Q: The target is a DUF1858 domain-containing protein from Chloroflexota, possibly just one domain of it: MEQIPLPTPKAPTPEALGEMIITDVLERWPNTADVFQNHAMACVGCAVAPFYTINDAALVYRLPVDDFLAELLAVIQTTRVPNYE

The starting design is a 92-residue minibinder: SMVDKLARELIDLIKELGDVLKDPKKREPARISELNKRIGDTLIKIAEMGEMSELLYEAKRILEELIPQVPQEVQPHLKFLAIAVKKIIAKN

In silico complex, binder last:
Amino acid sequence: MEQIPLPTPKAPTPEALGEMIITDVLERWPNTADVFQNHAMACVGCAVAPFYTINDAALVYRLPVDDFLAELLAVIQTTRVPNYE
Amino acid sequence: SMVDKLARELIDLIKELGDVLKDPKKREPARISELNKRIGDTLIKIAEMGEMSELLYEAKRILEELIPQVPQEVQPHLKFLAIAVKKIIAKN
């Protein structure tokens, strides 16, 4: 029953999320994997090097970046993140 | 040098990935995943060296030439690598 939030007590801003490394986003919010899968981003999980940001993924896959960030934020915000201390 | 050796290995792996992506009969998910892991490991080692290799410019050129030669649905594999190589070049 206990959930201990990871280091950020709130969802990132869209600008901050866009600059996060893809693998860090997947590690912190594993349910975001569904968003990548729904866009058929097959190579994202295989290319785990610390070079690729969320903005890079939108660019490579020709996605509207604001819409892609909103999809990710919706998943992040629906993940239960209690504000415990 | 070691960074030149790693960059030569990177180029060989990129060429092999391009060959796999060009031919639908070779385009097996497990093979692509294996190549991507080896390429990623090599890129990390190159980045950790903190040294420039002129072969990184050749790797970038090869990626740019390969991208239009593969079907659009598999181009992201090469486009991500071009971004990584550009970022390593920019740091040196």
């Amino acid at each position: 029953m206990e959930q201990i939030p990871l280091p950020t007590p709130k969802a990132p801003t869209p600008e901050a999320l866009g600059e996060m490394i893809i693998t860090d986003v997947l590690e912190r919010w594993p349910n975001t994997a569904d968003v990548f899968q729904n866009h058929a981003m097959a190579c994202v999980g295989c290319a785990v090097a610390p070079f690729y940001t969320i903005n890079d993924a939108a660019l490579v896959y020709r996605l509207p970046v604001d819409d892609f960030l909103a999809e990710l934020l919706a998943v992040i915000q629906t993940t239960r993140v209690p504000n415990y201390e | 040098s070691m960074v030149d050796k790693l960059a030569r290995e990177l180029i060989d792996l990129i060429k092999e990935l391009g060959d796999v992506l060009k031919d639908p009969k070779k385009r097996e998910p497990a093979r692509i995943s294996e190549l991507n892991k080896r390429i990623g490991d090599t890129l990390i080692k190159i980045a950790e060296m903190g040294e420039m290799s002129e072969l990184l410019y050749e790797a970038k050129r090869i990626l740019e030439e390969l991208i239009p030669q593969v079907p659009q649905e598999v181009q992201p594999h090469l486009k991500f690598l071009a971004i990584a190589v550009k970022k390593i070049i920019a740091k040196n």

Where does it sit?

A: Its helices 2 and 4 cover a largely hydrophobic patch, including target C43, C46, F51, Y52, V60 and Y61, along with the acidic D56. All structures and binding effects here are computed, not measured in a laboratory.

Q: With that as the working design, what does H77->W + F80->M + I83->A do?

A: It is predicted to destabilize the complex severely. Binder F80 originally touches seven target residues, including Y52 and Y61, so losing its ring may be costly, but the mutant has no reliable pose to confirm that.

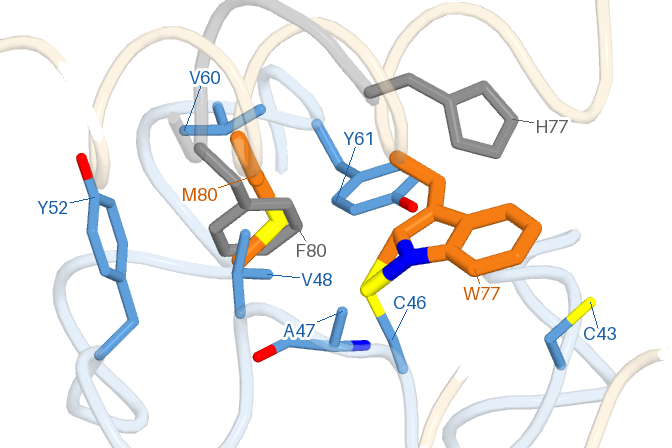
F80->M and H77->W near target C43, Y52 and Y61, with old side chains gray, new ones orange and target residues blue. These views use one predicted model apiece and draw its polar contacts as dashes; the description keeps to bonds found in a majority of the models.

Q: What about N36->Y + G40->L + I83->H?

A: Binding is predicted to be greatly impaired. Binder N36 lies against target C46, and I83 against target D56. Extra bulk on helix 2 might crowd the interface, though the new contacts are uncertain.

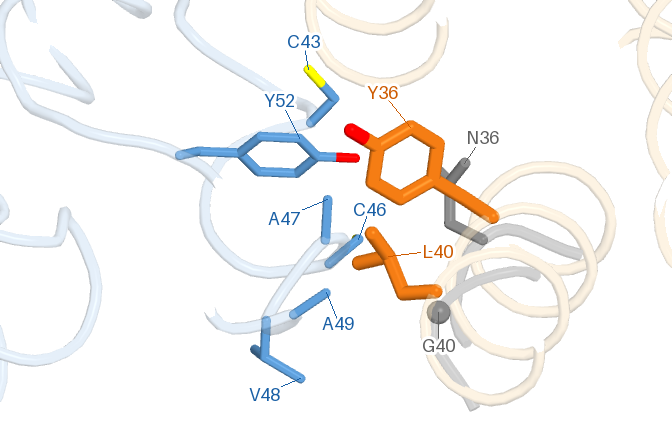
N36->Y and G40->L, overlaid on the earlier pose, near target C46 and V48.

Q: And S33->D + L43->Y + I44->V?

A: Strong destabilization is predicted, with no dependable placement. Binder L43 and I44 meet target F51 and P50 respectively, and reshaping both may spoil that hydrophobic fit.

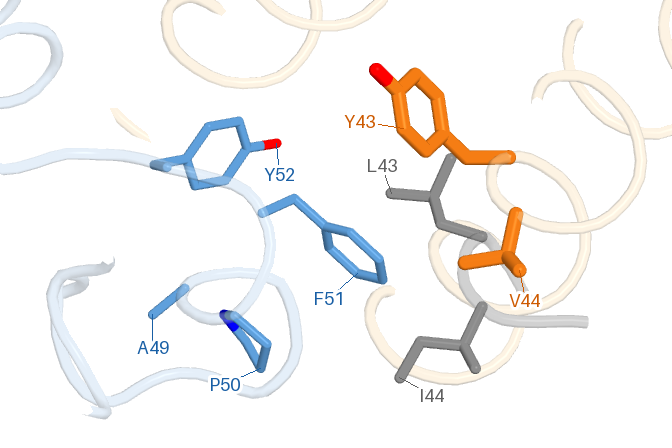
L43->Y and I44->V beside target P50 and F51.

Q: How does N36->M + A47->D + H77->Y fare?

A: It is predicted to improve binding and becomes the working design. Binder M36 and D47 preserve contacts with target C46 and F51 respectively. Binder Y77 reaches target C46 as well as C43, and binder I44 gains target F51. Broader packing may explain the gain, but no single substitution can be credited.

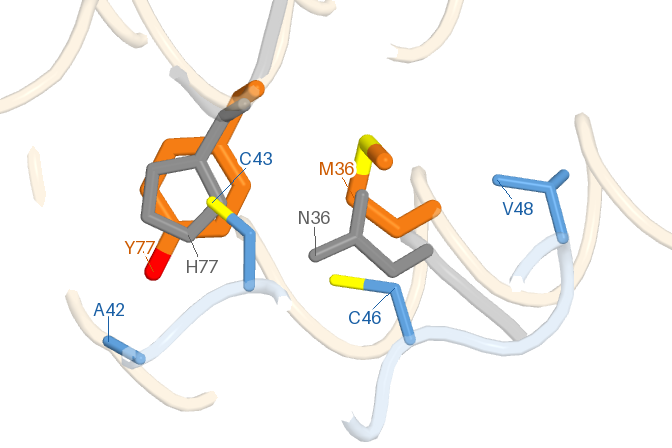
N36->M and H77->Y beside target C43 and C46.

Q: What follows from L43->I + D47->V + I88->M?

A: This mutant is predicted to impair binding badly. Binder positions 43 and 47 still touch target F51, but 44 and 88 let go of it, and binder Y77 loses target C46. Shape seems to matter beyond hydrophobicity.

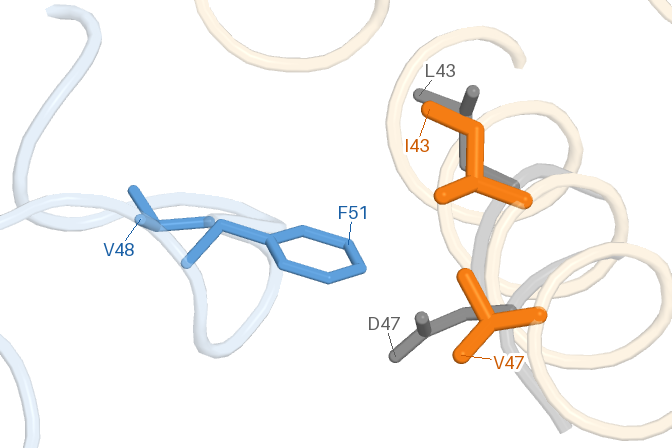
L43->I and D47->V near target V48 and F51.

Q: And K37->Q + I44->K + K79->Q?

A: These are predicted to stabilize the complex and are carried forward. Binder Q37 grazes target A47, K44 only brushes target F51, and Q79 retains target V60. Binder M36 gains target V48, while Y77, F80 and A84 on the binder each lose a contact. These mixed changes don't readily explain the gain.

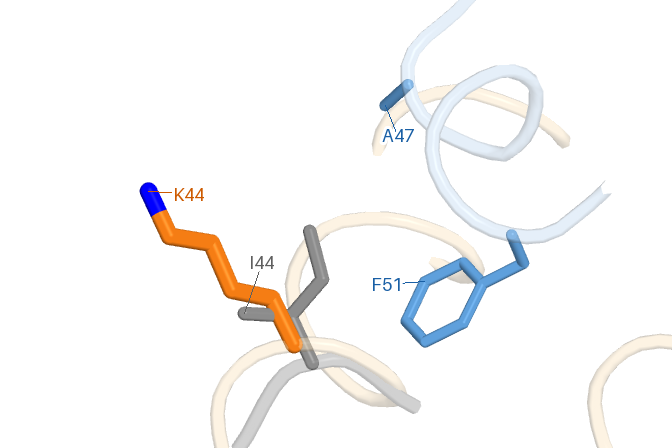
I44->K near target A47 and F51.

Q: What does Q37->E + F80->K + A90->E do?

A: It is predicted to destabilize the complex greatly, leaving the pose unresolved. Binder F80 nestles among target Y52, A57, V60 and Y61, where lysine's charge would probably be costly to bury.

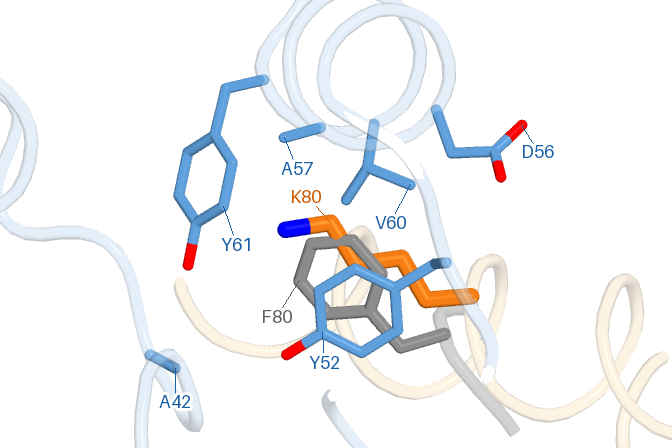
F80->K, overlaid on the earlier pose, among target Y52, V60 and Y61.

Q: How about G40->R + D47->N + P76->T?

A: The prediction is severely impaired binding, without a trustworthy pose. Binder G40 already skims target A47, V48 and F51, so arginine may lack room. Replacing binder P76 could also disturb packing against target V60 and Y61.

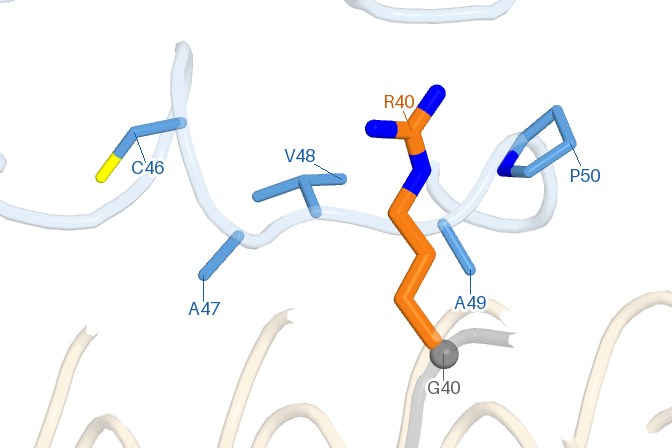
G40->R beside target A47 and V48.

Q: And Q37->F + K44->F + A84->L?

A: The complex is predicted to be strongly destabilized. Binder A84 meets target F51 with just a methyl side chain. Bulkier residues may overfill this region, although their placement is unclear.

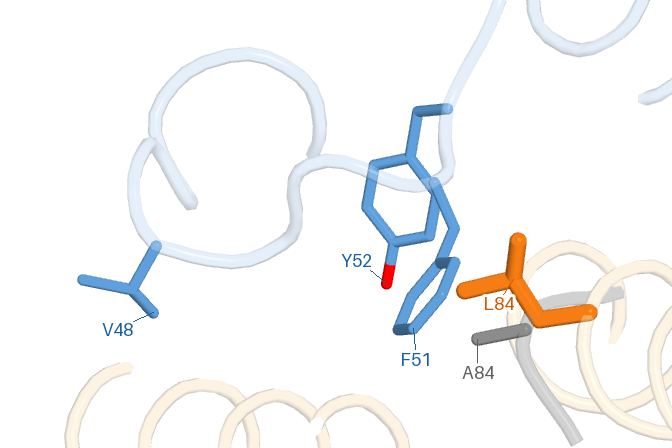
A84->L near target V48, F51 and Y52.

Q: What happens with D47->T + F80->L + L81->K?

A: It is predicted to impair binding heavily, and no clear arrangement emerges. Binder F80 loses its ring, and a charge replaces binder L81, which rests on target V48. Either could disrupt hydrophobic packing.

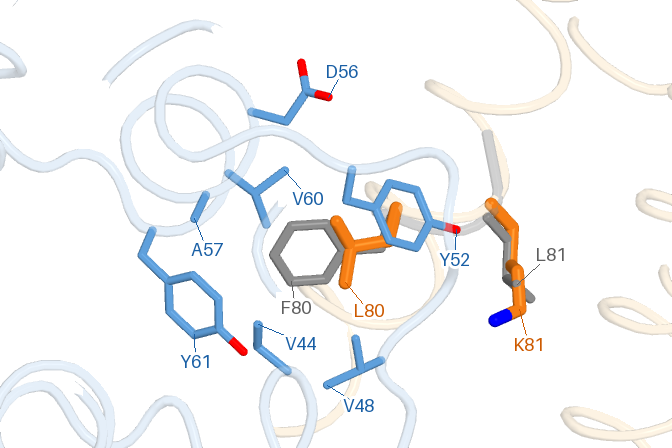
F80->L and L81->K near target V48, Y52 and Y61.

Q: What about L43->V + D47->V + K87->E?

A: Marked destabilization is predicted. Binder K87 forms a salt bridge with target D56 and a hydrogen bond to the backbone of target F51. Glutamate would presumably lose both and repel the aspartate, but the mutant's pose is uncertain.

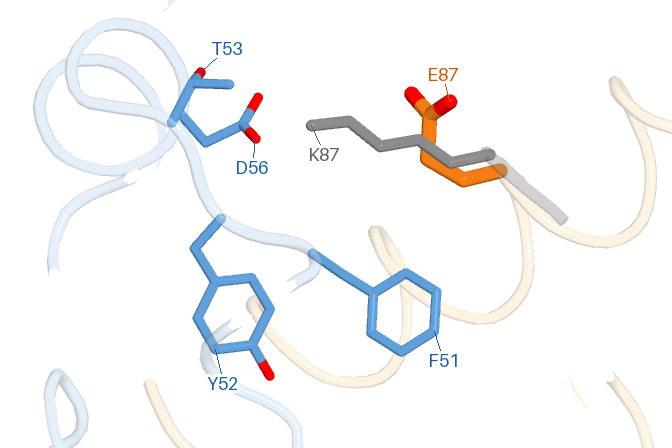
K87->E beside target F51 and D56.

Q: How does Y77->T + F80->M + I83->R compare?

A: It is predicted to impair binding greatly and cannot be placed reliably. Binder Y77, now against target A42, and binder F80 both lose their rings, which may strip away much of their packing.

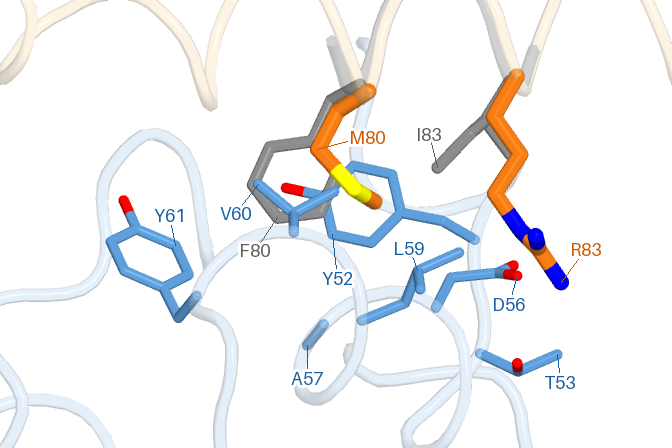
F80->M and I83->R, overlaid on the earlier pose, near target Y52, D56 and V60.

Q: And Y77->I + Q79->M + I83->K?

A: Together they are predicted to destabilize the complex sharply. Binder I83 leans on target D56, so lysine might seem a natural partner. With no settled pose, though, nothing suggests a salt bridge, and the other substitutions may disturb contacts with target A42 and V60.

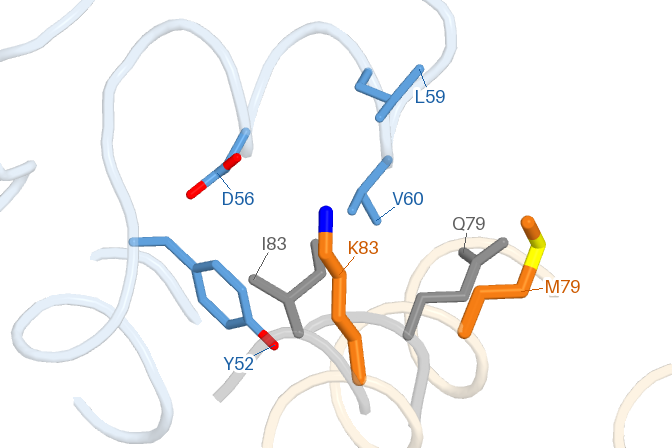
I83->K and Q79->M beside target D56 and V60.

Q: What comes of M36->W + P76->F + F80->I?

A: Binding is predicted to be severely impaired, with the geometry left in doubt. Binder P76 and F80 share target V60 and Y61, and a ring at 76 apparently cannot make up for the other changes.

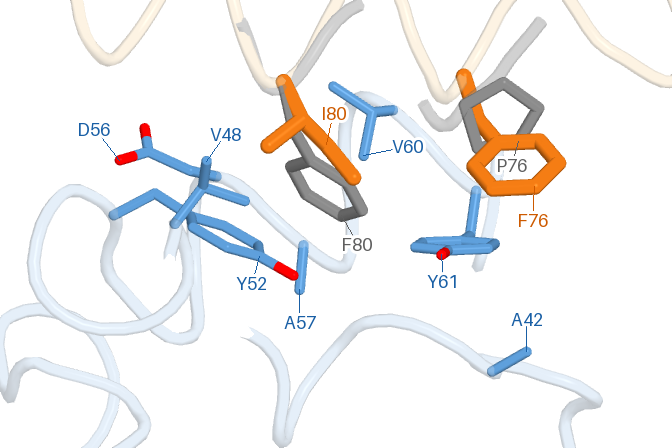
F80->I and P76->F near target Y52, V60 and Y61.

Q: What about E9->K + P24->E + L81->I?

A: This mutant is predicted to improve binding and becomes the working design. Binder positions 9, in helix 1, and 24, in a loop, make no lasting target contact before or after. Binder I81 touches target V48 more lightly than leucine does. The contacts leave the gain unexplained.

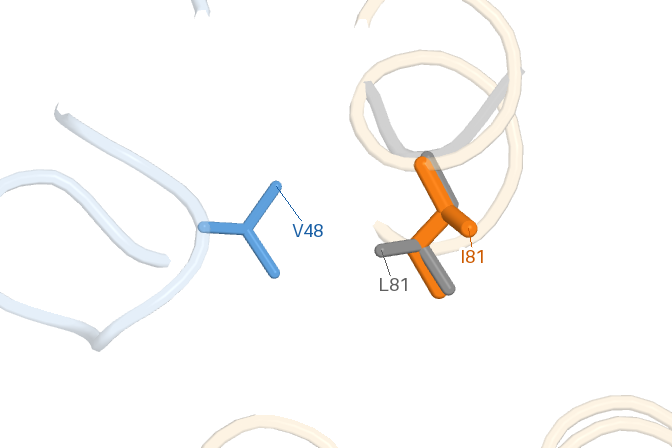
L81->I beside target V48.

Q: And Q37->F + D47->S + I83->Q?

A: They are predicted to destabilize the complex substantially, giving no credible pose. Serine at binder 47 may offer target F51 less surface, and glutamine may not reproduce isoleucine's fit against target D56.

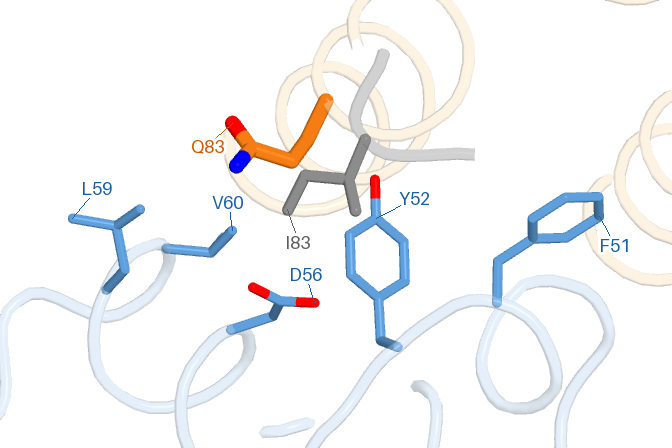
I83->Q near target Y52, D56 and V60.

Q: How does L43->V + Y77->F + I81->L fare?

A: It is predicted to impair binding greatly, despite its conservative chemistry. Binder V43 keeps target F51 but loses V48, and binder F77 merely grazes target C43 instead of resting on A42. Although binder F80 gains target C43, M36 loses target C43 and V48, and I88 loses target F51. Small changes seem to loosen both helices' packing.

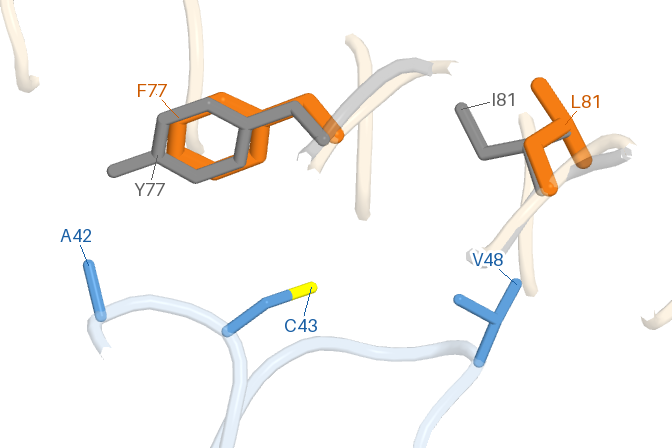
Y77->F and I81->L near target A42, C43 and V48.

Q: What does D47->S + F80->P + I83->V do?

A: Severe destabilization is predicted, with no well-defined pose. Proline removes binder F80's ring and, lacking a backbone amide hydrogen, may distort helix 4.

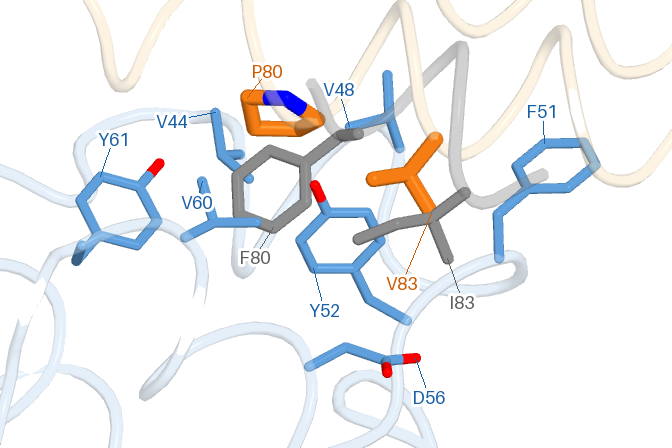
F80->P and I83->V near target Y52, D56 and Y61.

Q: Which design is best overall?

A: The one carrying E9->K + P24->E + N36->M + K37->Q + I44->K + A47->D + H77->Y + K79->Q + L81->I. It is predicted to bind far better than the start, with a confidently modelled interface: SMVDKLARKLIDLIKELGDVLKDEKKREPARISELMQRIGDTLKKIDEMGEMSELLYEAKRILEELIPQVPQEVQPYLQFIAIAVKKIIAKN

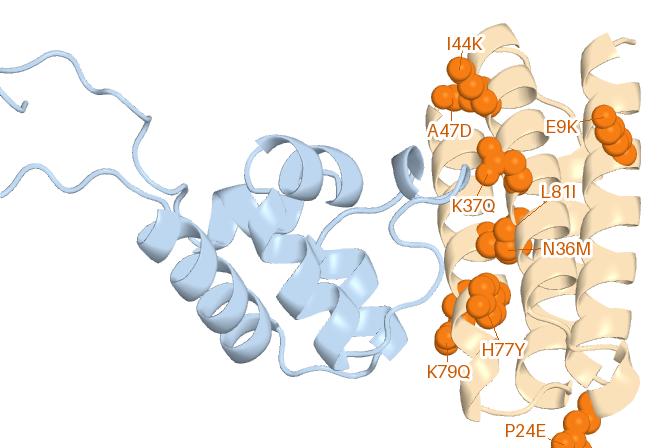
The final complex, with the target pale blue, the binder pale orange and side chains that differ from the start as orange spheres.

Q: What does this target want from a binder?

A: The predictions favor an aromatic binder F80 against target Y52, A57, V60 and Y61, and a positive binder K87 pairing with target D56 and the F51 backbone. Binder L43, D47, A84 and I88 surround target F51 with closely fitted, mostly nonpolar side chains. The binder's flexible M36 and aromatic Y77 cover the target loop at A42, C43 and V48. Its compact P76 and neutral Q79 meet target V60, and its branched I83 meets target D56.

The predictions argue against replacing binder F80, L43 or I83, reversing the charge at 87, adding charge at 81, or adding bulk at 40 and 84. Because every mutant combines three substitutions, each of these preferences remains an inference.